Side-chain substitutions in a nanobody against a PRC-barrel protein

A site that mixes hydrophobic side chains with acids, amides and exposed backbone poses a double problem: a binder has to cover the nonpolar surface while replacing the hydrogen bonds that nearby polar groups make with water. Here that site lies mainly along loops and strands of a PRC-barrel domain-containing protein from Cytophagales, and the binder is a nanobody. Every structure and binding outcome below is computed, and none is measured.

Target sequence: MSSPVLRRLRDLPSFELVASDPDPRGWTVRGSDGQALGTVYELLADPVSQQILYLDVLLESGLPGVPAPLPHTEQRILLPLAAVHLDTEGSSVFVTALNRETVHAYPPFIDFMLPPEFEAEMREKLGMSS

Starting nanobody: QVQLVESGGGVVQPGRSLRLSCAASGFAFSNYLVGWYRQAPGKQRELVARIGNGLSLINYADSVKGRFTISRDNSKNTMYLQMNSLKPEDTAVYYCAAIYGSTDSPNLEYWGQGTQVTVSS

Co-folded model of the target and the binder:
Amino acid sequence: MSSPVLRRLRDLPSFELVASDPDPRGWTVRGSDGQALGTVYELLADPVSQQILYLDVLLESGLPGVPAPLPHTEQRILLPLAAVHLDTEGSSVFVTALNRETVHAYPPFIDFMLPPEFEAEMREKLGMSS
Amino acid sequence: QVQLVESGGGVVQPGRSLRLSCAASGFAFSNYLVGWYRQAPGKQRELVARIGNGLSLINYADSVKGRFTISRDNSKNTMYLQMNSLKPEDTAVYYCAAIYGSTDSPNLEYWGQGTQVTVSS
């Protein structure tokens, strides 16, 4: 078994971010057009490898093709850390493969148990080669 | 020719501080998960603190969290452990270790010789 064990940072009280590294929680996520897509809600990590693997992003309301969230539901996506650029000075996360017009086609984040086809779809929509 | 060399150990009174260093050579230090382990007489070796590289996590043993701080300086191939508020229970030989990838790859795991830390009045 070599698949990562994906956990929210808030559920890992024995673990901390490296103090000198950026903590992008709360940062604005921006697409290729420079416009906001959402906000980093949480970091997802594998406690075995101690790698942070994904940003859990809460999408803005009103994005083209993205339904308005119902009470107790949120429109969230996962962005692999490898697919983004962190701009510490601007407190912004850039994902050049997406923008406000295309993010609706990106798979939504529903369940921490991520099947292999979900990861493949994310990589496809982000233009990541295997 | 891989080497991990610990330094900074010694005998100190309870409540005092020590700073351990681990100098690494002979491998690509920045590619490794690095950490401190300790072994007291008659006990199993236990994790003290382990630090990743880049945007990653630090793992502290519960018994040292808030008192010990691990850090690394990749430009000097060196890892540090700042140990504050030392207690007699912290008495042990402290080992630095470097681990590449999975724990199922023992040829990618390196250990130092250890440095003694003794906390007594």

Numbering runs sequentially along each chain and follows no antibody scheme. The starting nanobody engages the target mostly through CDR2, its second complementarity-determining region. Binder L55 rests against target I52 and L81, while binder L57 lies among target F15, A45, Q50 and I52. Backbone hydrogen bonds join binder L57, I58 and Y60 to target Q50, E16 and S14, respectively. Each trial is made from, and compared with, the current lead, which at first is this design.

Trial 1 substitutes G to S at position 52 and is predicted to leave binding about the same. The binder's glycine only grazes target Q50. Serine adds a small hydroxyl that could serve a polar neighbor, but the variant has no reliable bound model to show whether it does. The substitution is not kept.

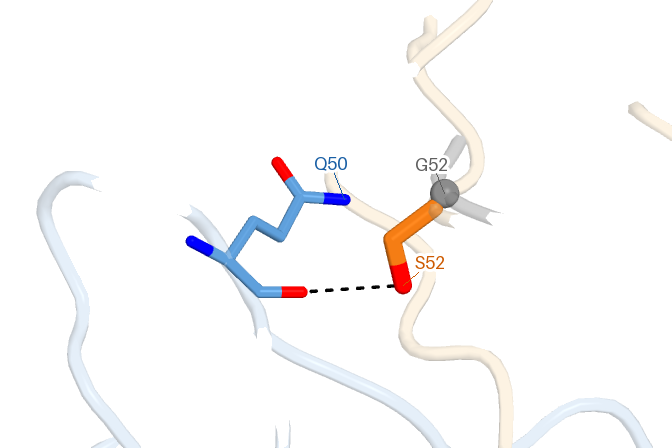
G to S at position 52 beside target Q50, with the old side chain in gray, the new one in orange and target residues in blue. Only one of the repeated predictions is pictured each time, with dashes for its possible hydrogen bonds; the text goes by what most predictions agree on, which may be fewer bonds.

Trial 2, S to N at position 56, is predicted to weaken binding. The binder's serine makes only glancing contact with target E16 through V18, D21, Q50 and I52. A larger amide may fit awkwardly there, but the variant cannot be placed with confidence and the cause stays open. The starting design remains the current lead.

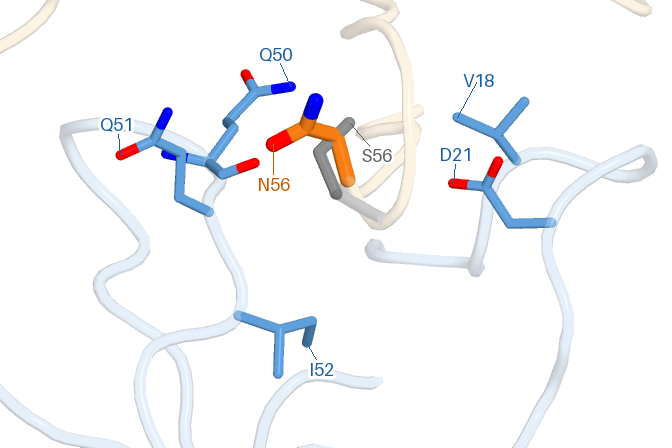
S to N at position 56, with target V18, D21, Q50, Q51 and I52.

Trial 3 combines G to S at position 52 with I to V at position 58, and the pair is predicted to strengthen binding. Binder S52 now rests against target Q50 and hydrogen-bonds to its backbone. Binder V58 keeps the backbone pairing with target E16 and leans on that residue, whereas isoleucine leaned on target V18. Nearby, binder N53 gains a hydrogen bond to target Q51, and binder L55 reaches target L17 and D21. In exchange, binder R50 and L57 give up some hydrogen bonding to target Q50, and binder Y60 loses its packing with target E16.

Since serine alone makes no clear difference, the shorter valine appears to tip the balance, perhaps by letting the loop settle differently. Whether it would help without the serine is untested. Both substitutions enter the current lead.

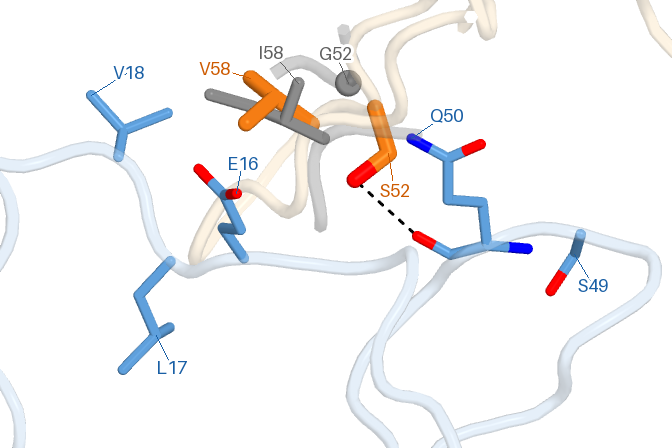
G to S at position 52 and I to V at position 58, with target E16, L17, V18, S49 and Q50.

In trial 4, L to S at position 57 is predicted to weaken binding greatly. The binder's leucine nestles among target L9, F15, L17, Q50 and I52, a largely hydrophobic patch where helix, loop and strand meet. The serine variant yields no dependable complex. A small polar side chain probably leaves that patch poorly covered, and leucine stays.

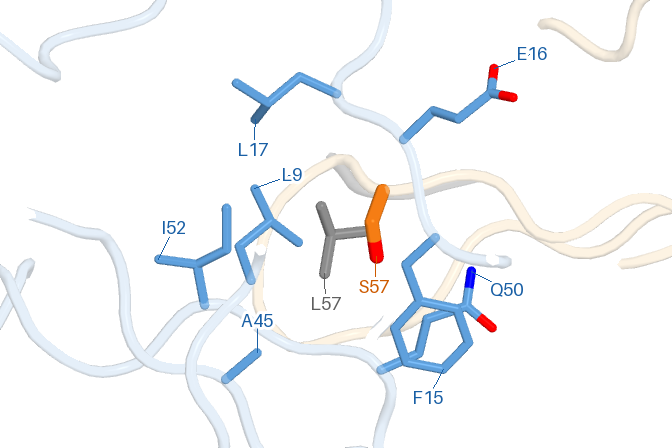
L to S at position 57, overlaid on the earlier design's pose among target L9, F15, L17, A45, Q50 and I52.

Trial 5 makes I to W at position 51, with a large predicted weakening of binding. Binder I51 touches target V18, a modest contact between aliphatic groups, and with tryptophan the bound arrangement becomes uncertain. The indole may be too bulky for the interface or for the nanobody's own packing at the base of CDR2. Isoleucine is retained.

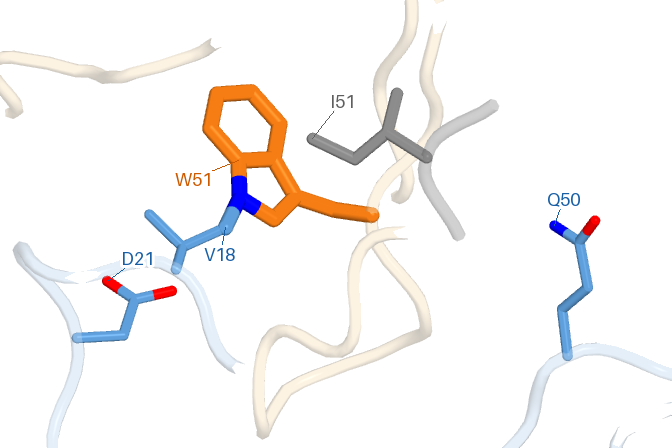
I to W at position 51, near target V18, D21 and Q50.

Trial 6, V to R at position 58, is predicted to weaken binding sharply. Binder V58 lies against target E16, with their backbones hydrogen-bonded. Arginine might seem a natural partner for glutamate, yet no trustworthy complex emerges. One inference is that a compact, beta-branched residue supports the backbone pairing in a way that a long, charged one cannot. Valine stays.

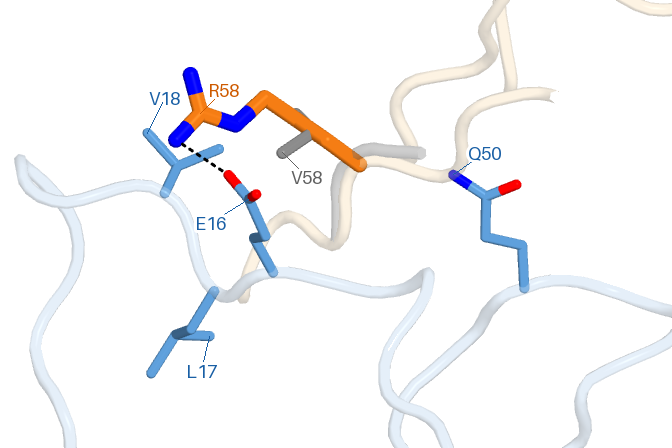
V to R at position 58, with target E16, L17, V18 and Q50.

Trial 7 substitutes N to S at position 59 and is predicted to strengthen binding. Both binder residues sit against target F15, but serine also forms a hydrogen bond to target Q50. Its shorter side chain seems to put a polar group at a better distance from the glutamine. The gain comes even though binder L55 loses contact with target D21 and L81. S59 joins S52 and V58 in the current lead.

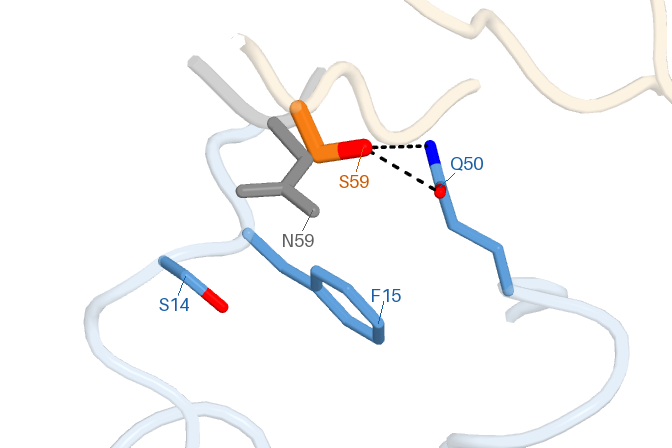
N to S at position 59, with target S14, F15 and Q50.

Trial 8 pairs S to H at position 56 with G to V at position 101, and predicted binding is essentially unchanged. Binder H56 preserves the serine's backbone pairing with target V18, adds packing against V18 and D21, and hydrogen-bonds to D21. In CDR3, binder V101 meets target S49, which glycine only brushes. Binder L55 also trades target L17 for L81 and L86. The added contacts may be offset by that shift or by the cost of taking polar groups out of water. The separate effects of the substitutions are unknown, and neither is kept.

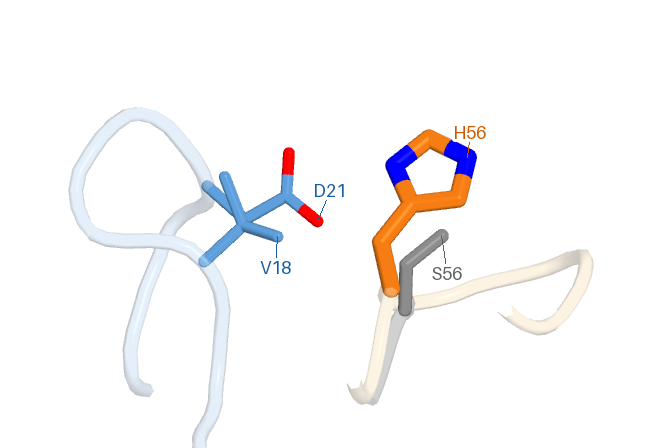
S to H at position 56, beside target V18 and D21.

In trial 9, T to Y at position 103 is predicted to weaken binding substantially. Binder T103, in CDR3, has only a faint contact with target M1, and the tyrosine variant has no well-defined placement. So slight a contact does not explain so large a loss. The current lead stands.

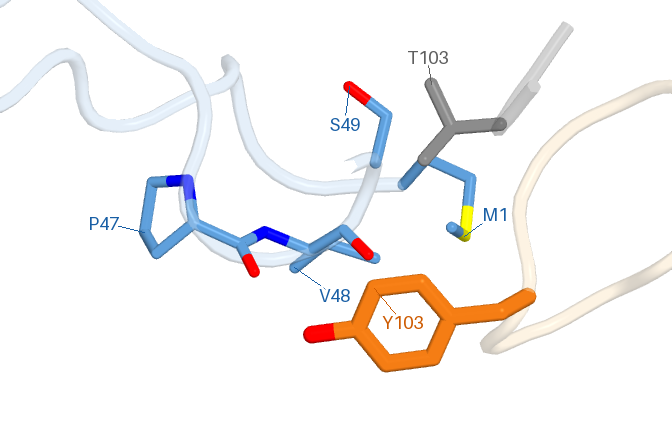
T to Y at position 103, superposed on the earlier design's pose near target M1, P47, V48 and S49.

Trial 10 makes L to V at position 55, and binding is predicted to weaken greatly. The binder's leucine fits against target L17, P22, P24 and I52, all nonpolar. The valine variant gives no reliable bound structure. Valine is also hydrophobic, but it is shorter and branches closer to the backbone, which suggests that reach and shape matter here. It is set aside.

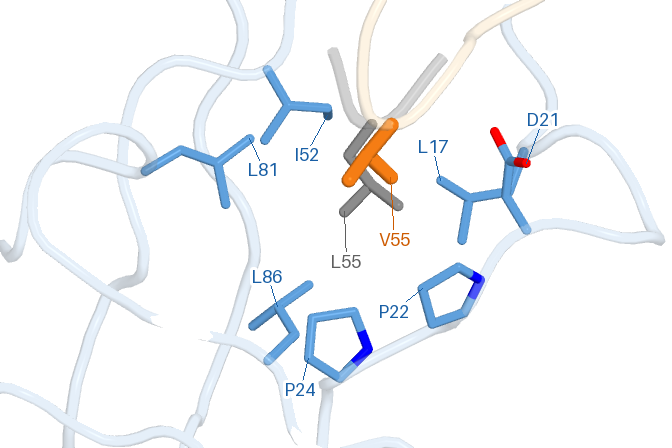
L to V at position 55, among target L17, D21, P22, P24, I52, L81 and L86.

Trial 11, L to G at position 55, is also predicted to weaken binding by a wide margin. Glycine removes the side chain that spans target L17, P22, P24 and I52, and the complex is again unresolved. Extra loop flexibility may contribute, but lost hydrophobic coverage would account for both this variant and the valine. Leucine remains.

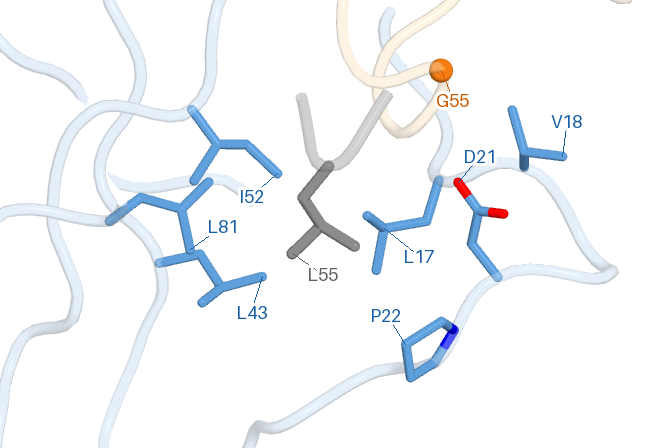
L to G at position 55, laid over the earlier design's pose with target L17, V18, D21, P22, L43, I52 and L81.

Trial 12 combines L to D at position 33 with I to F at position 51, and predicted binding is much weaker. In the current lead, binder L33 in CDR1 rests on target Q50 and binder I51 on target V18. The variant cannot be positioned reliably. Aspartate brings a charge to a packing contact, and phenylalanine may crowd its surroundings, as suspected for tryptophan. Either or both could be responsible, and neither is carried forward.

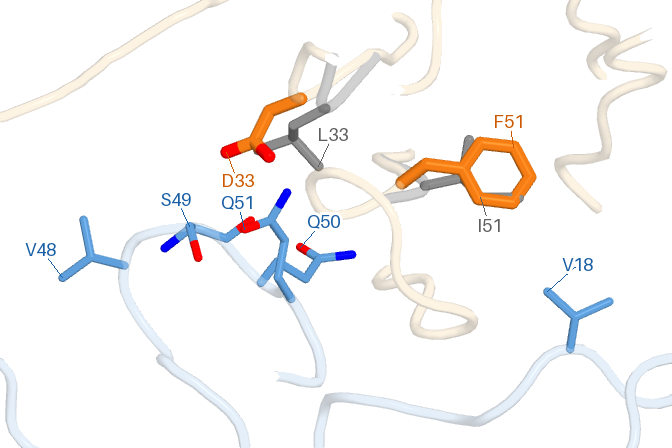
L to D at position 33 and I to F at position 51, overlaid on the earlier design's pose with target V18, V48, S49, Q50 and Q51.

In trial 13, S to I at position 52 and V to I at position 58 are together predicted to weaken binding severely. Binder S52 lies against target Q50 and Q51 and hydrogen-bonds to the Q50 backbone, while binder V58 pairs with target E16. No credible complex is found for the variant. One substitution replaces a small hydroxyl-bearing side chain with hydrocarbon bulk, and the other undoes the shortening from trial 3, so both plausibly contribute. Both are dropped.

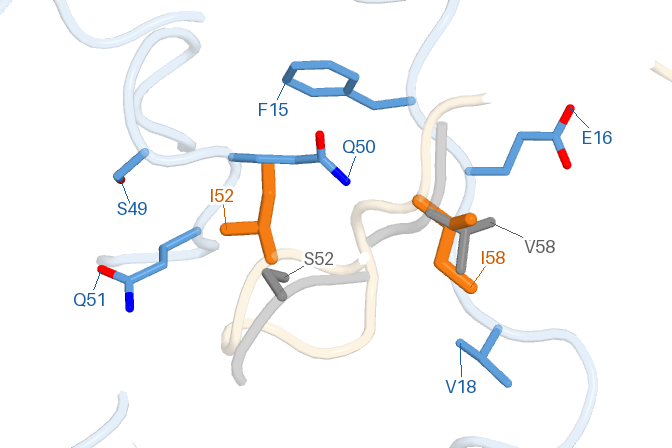
S to I at position 52 and V to I at position 58, superposed on the earlier design's pose with target F15, E16, V18, S49, Q50 and Q51.

Trial 14 substitutes V to E at position 58 and is predicted to weaken binding. Binder E58 keeps the backbone pairing and packing with target E16 and also touches target V18, while binder L55 regains target D21. However, the new carboxylate sits close to that of target E16, and their repulsion probably outweighs the added contact. Valine is kept, having now outranked residues of either charge.

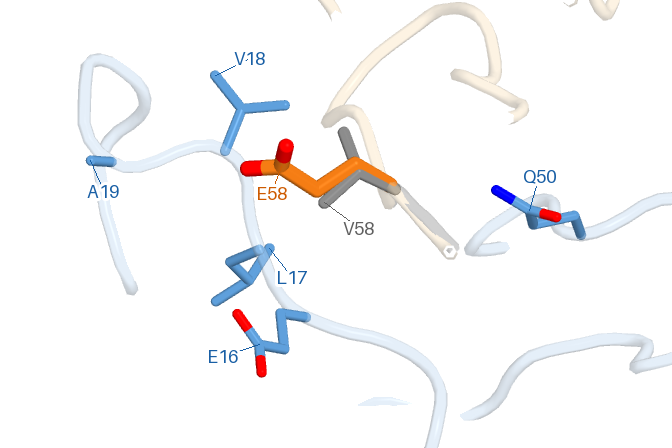
V to E at position 58, with target E16, L17, V18, A19 and Q50.

Trial 15 joins S to N at position 59 with T to Y at position 103, giving a large predicted weakening of binding. Binder N59 still touches target F15 but lacks the serine's hydrogen bond to target Q50. Binder Y103 goes beyond the threonine's faint contact with target M1 to lie against target P4 and hydrogen-bond to target E119. Trials 7 and 9 disfavor each residue separately, so both may share in the loss despite the tyrosine's new contacts. The current lead is unchanged.

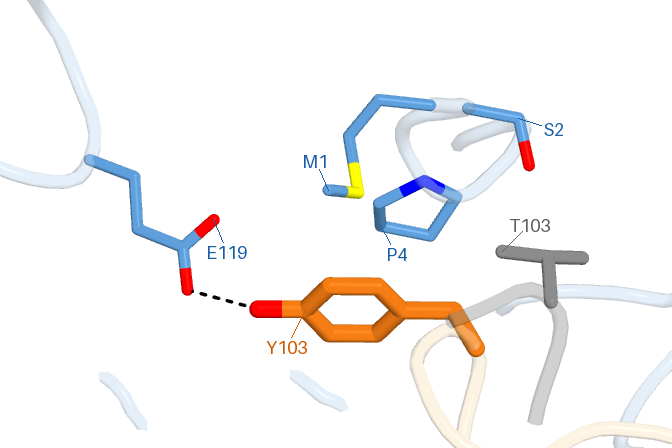
T to Y at position 103, with target M1, S2, P4 and E119.

Trial 16 repeats V to R at position 58, now alongside binder S59, and again binding is predicted to weaken sharply. Valine's close pairing with target E16 gives way to an uncertain complex. The serine at position 59 evidently does not make arginine acceptable, and valine stays.

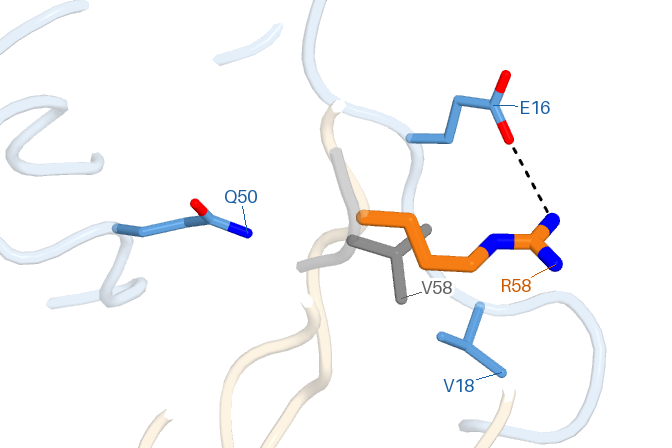
V to R at position 58, beside target E16, V18 and Q50.

Trial 17, G to Y at position 101, is predicted to strengthen binding greatly. The binder's glycine scarcely reaches target loop residues V48 and S49, whereas tyrosine lies against both and hydrogen-bonds to the V48 backbone. A broad ring with a polar tip seems well suited to a loop offering both nonpolar surface and an available backbone group. Valine here, tried only alongside histidine at position 56, contacts target S49 without such a bond. Y101 is carried forward.

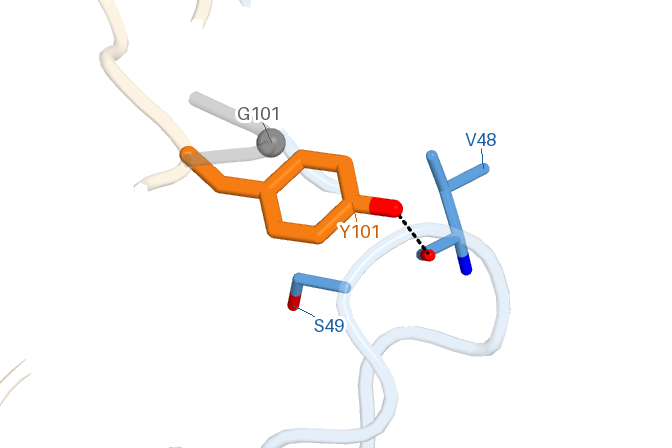
G to Y at position 101, with target V48 and S49.

The design from trial 17 is the best overall and is predicted to bind far more strongly than the start. It carries G to S at position 52, I to V at position 58, N to S at position 59 and G to Y at position 101, and its interface is modelled with confidence.

Final nanobody: QVQLVESGGGVVQPGRSLRLSCAASGFAFSNYLVGWYRQAPGKQRELVARISNGLSLVSYADSVKGRFTISRDNSKNTMYLQMNSLKPEDTAVYYCAAIYYSTDSPNLEYWGQGTQVTVSS

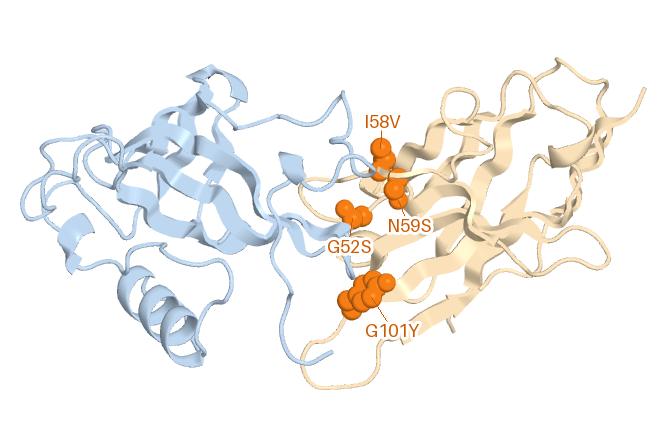
The whole final complex, with the target in pale blue, the binder in pale orange and side chains that differ from the start as orange spheres.

For this target, the predictions favor a binder whose CDR2 sets hydrophobic anchors among hydrogen bonds. Binder L55 covers target L17, P22, P24 and I52, and binder L57 covers target L9, F15, L17 and I52. The backbones of binder S56 and V58 pair with target V18 and E16, and compact, uncharged valine is the preferred residue at position 58. Small serines at binder positions 52 and 59 hydrogen-bond to target Q50, which also contacts binder L33, R50 and L57. In CDR3, tyrosine at position 101 extends the interface over target V48 and S49. Binder N53 bonds to target Q51 and framework K65 forms a salt bridge with target E16, although no trial varies either.

The predictions disfavor shortening either leucine anchor, placing a charge at position 58, or introducing tryptophan at position 51, asparagine at 56 or 59, or tyrosine at 103. Aspartate at 33, phenylalanine at 51 and isoleucine at 52 are suspect only as members of paired substitutions. Extra contacts alone do not assure stronger predicted binding: the favored pattern is full-length leucines on the hydrophobic patches, small residues along the rest of the 56 to 59 stretch and at 52, and a hydrogen-bonding aromatic at 101.